Biochemist: What surface does this minibinder cover on its target, a YlxR domain-containing protein from Bacillota?

Target: MENKSGQGKEKRIPERQCLGCNRHRPKREMLRVVRGPDGSISLDFTGKKSGRGAYVCPERKCLQKARKSRRIENNLGCSIPEQVYDEMESELQAYEDRGTGNERAE

Starting design: QNVSEEEELEALEEIKKQIKKRYGLNFSPKQVYLMIVDMVIDEVENEKSLEGTIKFMQEFYKLDLKGIKDPKKRERIIKAIVTRLYNEAKAQQ

Folding the sequences together gives this model.
């Protein structure tokens, strides 16, 4: 965040730091891991779920790096079961496959 | 009505204690505060209402604040912190 106030009509693009590679990127380009009010941990592809968010680049290597370092847990203030990590990695892979696939004729 | 700095710190210390008890993680009260800041900023960026953000945050920390026996005190403290942070975040949009 370079300025503390907006200028004119244009709004700043919020940025977040990847917990895997430490790069800063626009928030909308990041994968959000959300701890909800019920304690559940899930991926949030819209960025709109209420909860505590931790961010990684939308790449399996960054999610895996953040997993190995436990930075997601430290950021969210909780533990995350290995099965939940496995599910999130699978979900990310499926999302990437569908998001980059060819359009269907239906 | 008003919530003192001492009451806010009491809540942050209780949240810190519960995080350590449940997960073995060592947070400072400042780190707990910054977690709350981050969540409120996300709510403001997502155009959630102040009232909705207060209710969300009260639910999120409900169990973490159980060492503060008066439920109305818990709610009042969270409302005060969130209202201040929400207004600050809105002013910076």

Structural biologist: It covers a patch rich in arginine and lysine, plus neighboring loops. The binder's second helix faces target Arg16, Lys27, Arg32 and Arg52, its third lies over target Pro37, and its first helix and following loop reach target Gly77 to Ser79. All structures and binding outcomes here are computed, not measured.

Biochemist: What happens with arginine in place of Glu59, in the third helix?

Structural biologist: Predicted binding is greatly reduced. Glu59 only grazes target Pro37, and the variant cannot be placed reliably on the target, so contacts offer no explanation.

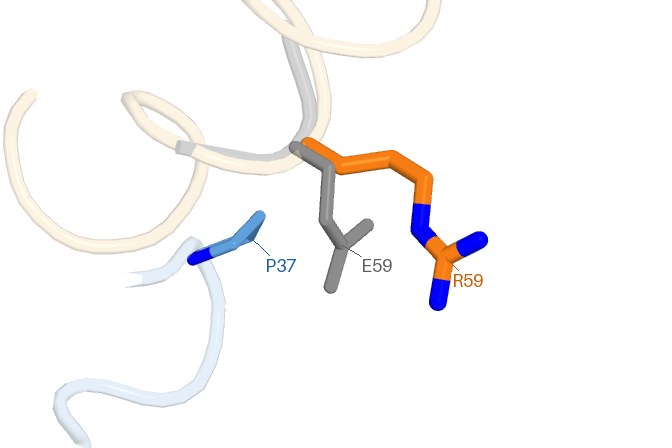
Arginine (orange) in place of Glu59 (gray), overlaid on the earlier pose, beside target Pro37 (blue). Here and below, any dashes link polar atoms that lie close in one sampled model; the text follows the consensus of the predictions, so the two can differ.

Biochemist: And lysine in place of Asn46, in the second helix?

Structural biologist: It is predicted to bind worse. Asn46 hydrogen-bonds to the target's Gly47 backbone and rests against its Lys48. Lysine bonds to the target's Lys49 backbone instead, but brings positive charge near target Arg32, which probably repels it.

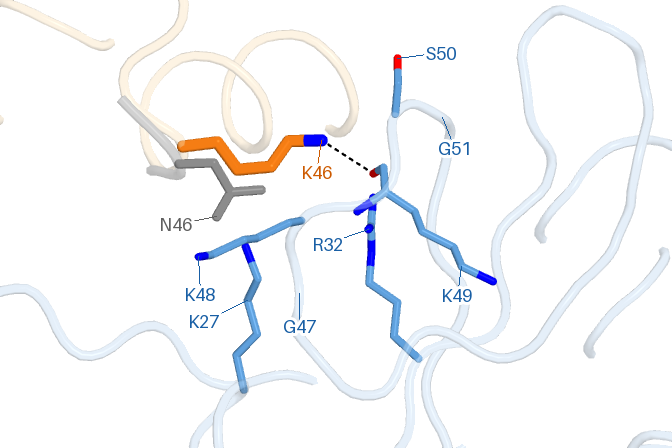
Lysine in place of Asn46, with target Arg32, Gly47, Lys48 and Lys49.

Biochemist: What about asparagine in place of Phe56, in the third helix?

Structural biologist: That is predicted to diminish binding sharply. The ring lies against target Pro37, Ser50 and Gly51, whereas the small, polar asparagine just brushes Ser50. Lost nonpolar packing is the likely cause.

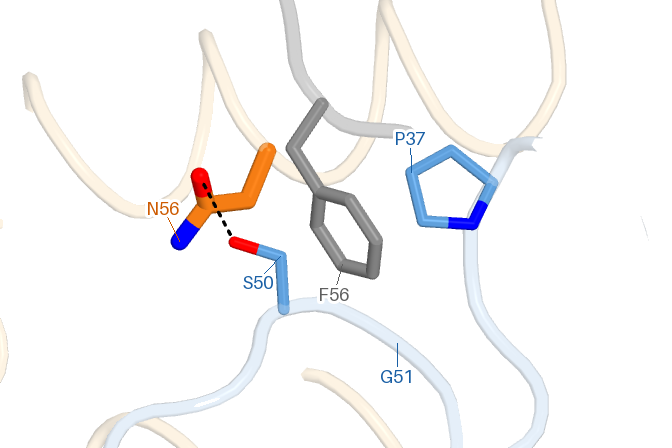
Asparagine in place of Phe56, with target Pro37, Ser50 and Gly51.

Biochemist: Glutamate in place of Asp42, in the second helix?

Structural biologist: This variant is predicted to bind better and becomes the working design. Both acids form salt bridges with target Arg16, Lys27 and Arg32 and hydrogen-bond to target Tyr55. The extra methylene may let the carboxylate reach those partners more comfortably.

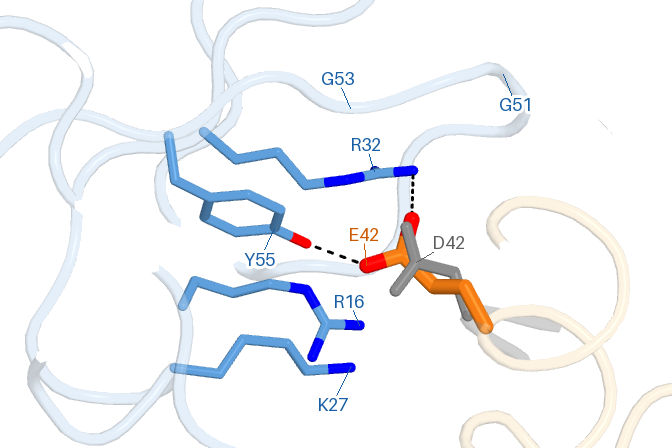
Glutamate in place of Asp42, with target Arg16, Lys27, Arg32 and Tyr55.

Biochemist: How does histidine fare in place of Tyr23, in the first helix?

Structural biologist: Predicted binding is about unchanged, so tyrosine stays. Its ring lies along target Gly77, Cys78 and Ser79. Histidine keeps the Cys78 contact and hydrogen-bonds to Ser79, perhaps an even exchange of packing for polar bonds.

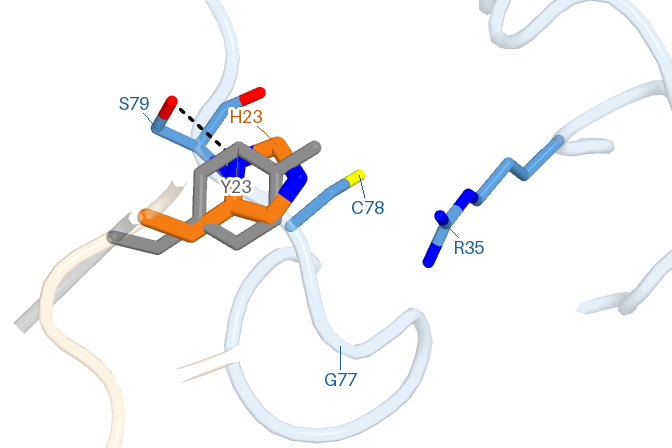
Histidine in place of Tyr23, with target Gly77, Cys78 and Ser79.

Biochemist: And glutamate in place of the binder's Asp38, in the second helix?

Structural biologist: It is predicted to bind about as well, and is not kept. Either acid forms a salt bridge with target Arg52, so extra length seems to add nothing here.

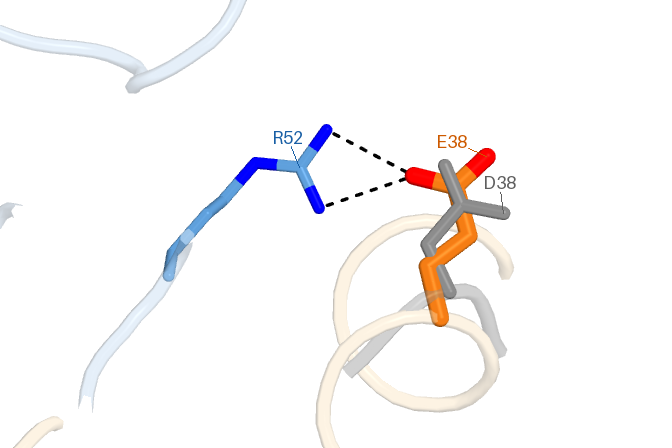
Glutamate in place of binder Asp38, with target Arg52.

Biochemist: What of methionine in place of Phe60, in the third helix?

Structural biologist: Predicted binding holds steady, and phenylalanine remains. The ring covers target Arg35, Gly36, Pro37 and Arg52. Methionine, also sizable and nonpolar, retains the first three, which apparently suffices.

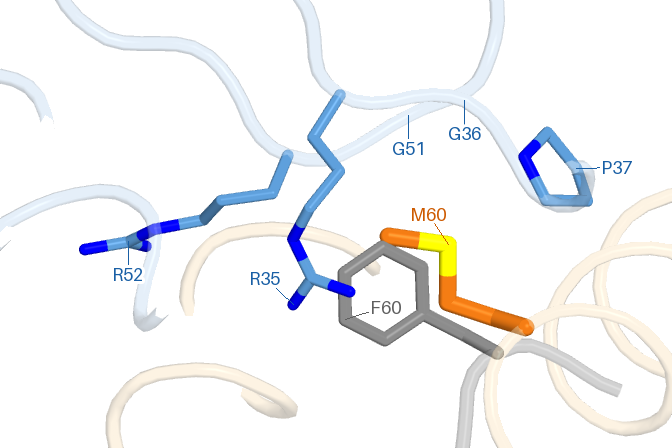
Methionine in place of Phe60, with target Arg35, Gly36, Pro37 and Arg52.

Biochemist: And methionine in place of Phe56?

Structural biologist: That is predicted to boost binding, and it joins Glu42 in the working design. Both side chains contact target Pro37 and Gly51. Meanwhile, binder Asn46 and Lys48 regain hydrogen bonds to the target backbone, and binder Glu59 settles against Pro37. A flexible chain may preserve the packing that asparagine loses while letting its neighbors fit more closely.

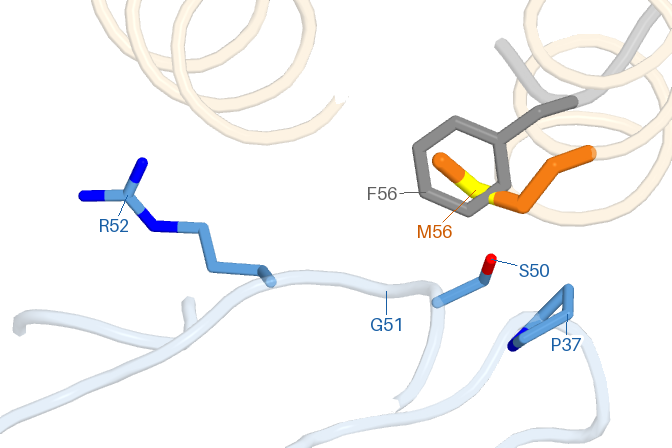
Methionine in place of Phe56, with target Pro37 and Gly51.

Biochemist: Lysine in place of Phe27, in the loop after the first helix?

Structural biologist: Predicted binding is much the same, so the substitution is dropped. Contact with target Gly77 gives way to hydrogen bonds with target Asn74, which may compensate.

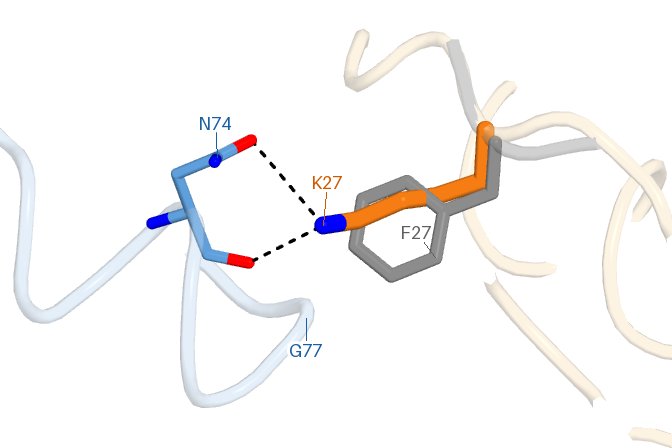
Lysine in place of Phe27, with target Asn74 and Gly77.

Biochemist: What does glutamate do in place of Lys66, in the loop after the third helix?

Structural biologist: It leaves predicted binding essentially unchanged and is not adopted. Neither residue makes a lasting contact with the target, which probably explains why reversing the charge matters so little.

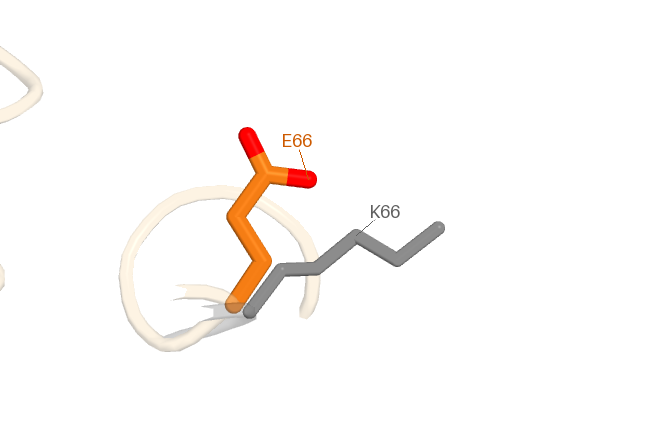
Glutamate in place of Lys66, with no target residue close enough to show.

Biochemist: How about leucine in place of Met39, in the second helix?

Structural biologist: The variant is predicted to bind far worse. Methionine leans on target Arg52. Leucine touches that residue and target Gly51, but binder Glu42 loses its salt bridge to target Arg16. The branched side chain may shift how the helix sits.

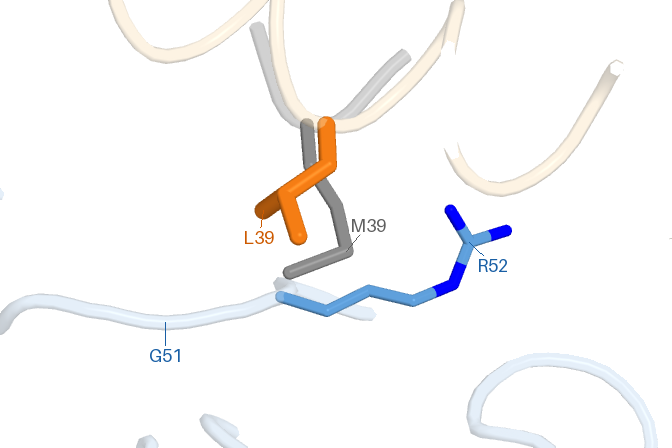
Leucine in place of Met39, with target Gly51 and Arg52.

Biochemist: Glutamate in place of Phe60?

Structural biologist: Predicted binding is severely reduced. No dependable model of the complex emerges, so the new contacts are unknown. Despite the nearby arginines, an acid presumably cannot replace the ring's packing across target Arg35 to Pro37.

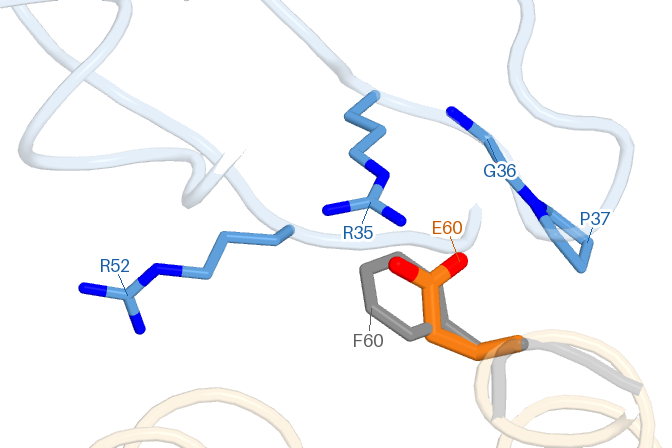
Glutamate in place of Phe60, overlaid on the earlier pose, with target Arg35, Gly36, Pro37 and Arg52.

Biochemist: And arginine in place of Phe60?

Structural biologist: It too is predicted to bind much worse, again without a reliable placement. Since either charge is costly and methionine is tolerated, the patch under the ring appears to need a nonpolar partner.

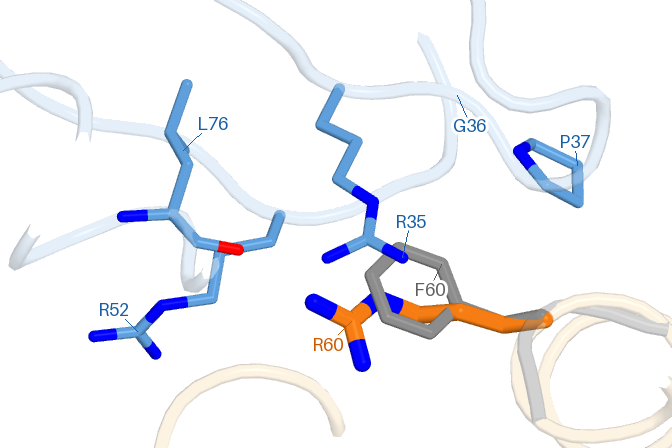
Arginine in place of Phe60, overlaid on the earlier pose, with target Arg35, Gly36, Pro37 and Arg52.

Biochemist: What about tyrosine in place of Leu25, in the loop after the first helix?

Structural biologist: Predicted binding hardly moves, and leucine stays. Tyrosine keeps leucine's contacts with target Gly77 and Cys78, and adds hydrogen bonds to the target backbone at Glu73, Asn74 and Cys78. These may merely replace bonds to water.

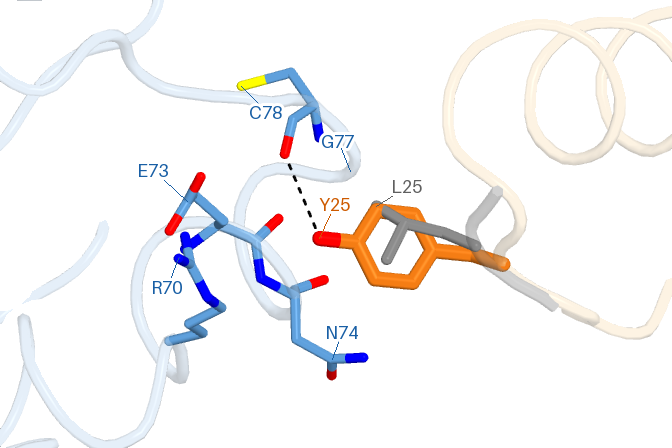
Tyrosine in place of Leu25, with target Glu73, Asn74, Gly77 and Cys78.

Biochemist: And arginine in place of Glu59, now in the current working design?

Structural biologist: This time predicted binding is about unchanged, and glutamate is retained. Both residues rest against target Pro37. With Glu42 and Met56 present, the interface may be secure enough to absorb a substitution that the starting design cannot.

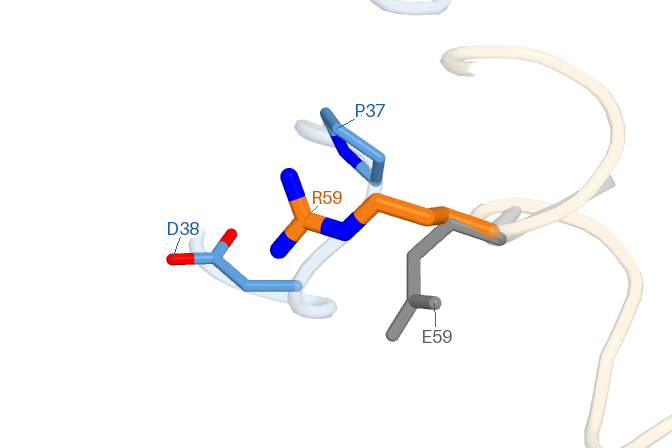
Arginine in place of Glu59, with target Pro37 and Asp38.

Biochemist: Glutamate in place of the binder's Lys48, in the loop after the second helix?

Structural biologist: It is predicted to bind similarly, so lysine remains. That lysine hydrogen-bonds to the backbone of the target's own Lys48, while glutamate finds no consistent partner. The bond seems dispensable.

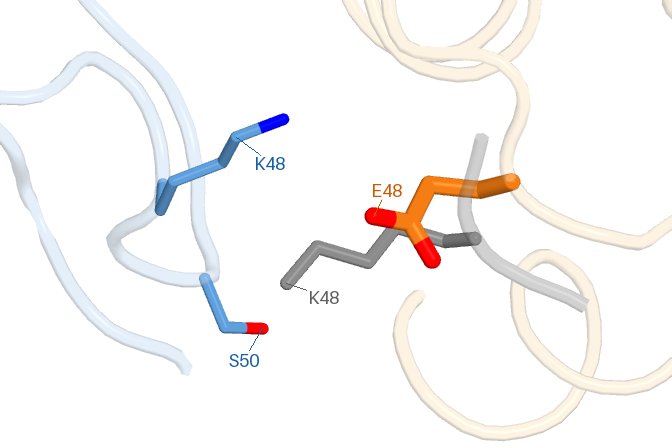
Glutamate in place of binder Lys48, with target Lys48 and Ser50.

Biochemist: What happens with tryptophan in place of Glu42?

Structural biologist: It is predicted to diminish binding greatly. Tryptophan still hydrogen-bonds to target Tyr55 and spreads over target Arg32 and Gly47 to Lys49, but glutamate's salt bridges are gone. Added packing apparently cannot make up for the charge.

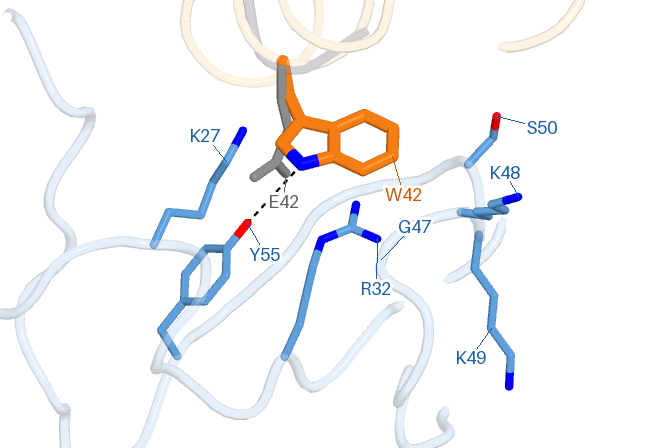
Tryptophan in place of Glu42, with target Arg32, Gly47, Lys48, Lys49 and Tyr55.

Biochemist: And leucine in place of Glu42?

Structural biologist: Predicted binding is reduced. Leucine only skims target Lys27, Arg32, Gly47 and Lys49, giving up the salt bridges and the bond to target Tyr55. Binder Glu45 also loses its bridge to target Arg16. This again suggests that the site favors an acid.

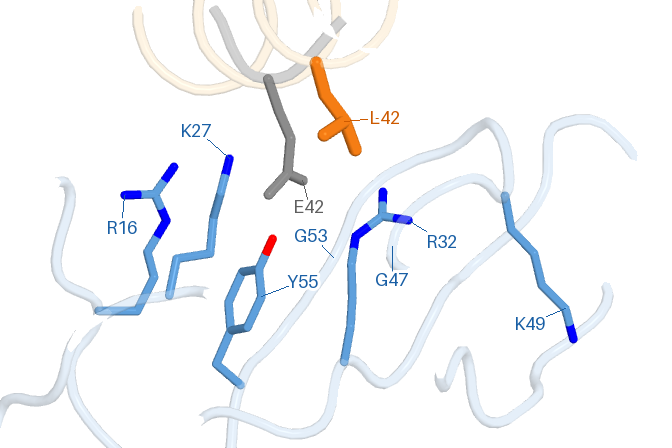
Leucine in place of Glu42, with target Arg16, Lys27, Arg32 and Tyr55.

Biochemist: Which design comes out best overall?

Structural biologist: The one with glutamate in place of Asp42 and methionine in place of Phe56. It is predicted to bind far better than the starting design, with a confidently modelled interface.

Final design: QNVSEEEELEALEEIKKQIKKRYGLNFSPKQVYLMIVDMVIEEVENEKSLEGTIKMMQEFYKLDLKGIKDPKKRERIIKAIVTRLYNEAKAQQ

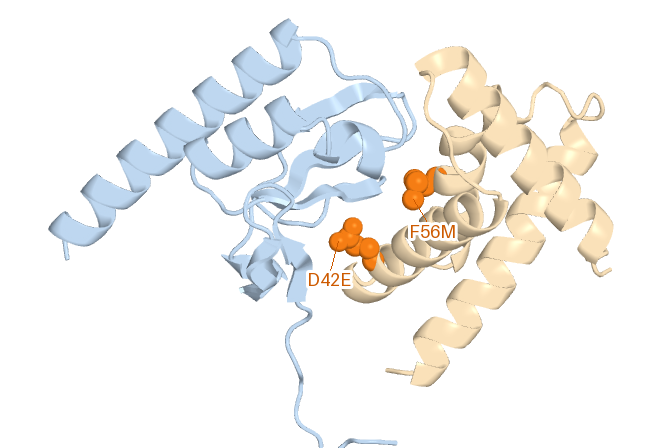
The final complex, with the target pale blue, the binder pale orange, and binder Glu42 and Met56 as orange spheres.

Biochemist: So what does this target want from a binder?

Structural biologist: The predictions favor an acid at binder position 42, preferably glutamate, facing target Arg16, Lys27 and Arg32, with further salt bridges from binder positions 38 and 45. They also favor nonpolar cover around target Pro37, Gly51 and Arg52: methionine at binder positions 39 and 56, and phenylalanine or methionine at 60. Extra hydrogen bonds from binder positions 23, 25 and 27 bring no clear predicted gain.

On the binder, they argue against a hydrophobic residue at 42, leucine at 39, a small polar residue at 56, either charge at 60, and lysine at 46. Arginine at 59 is a risk that depends on the rest of the design.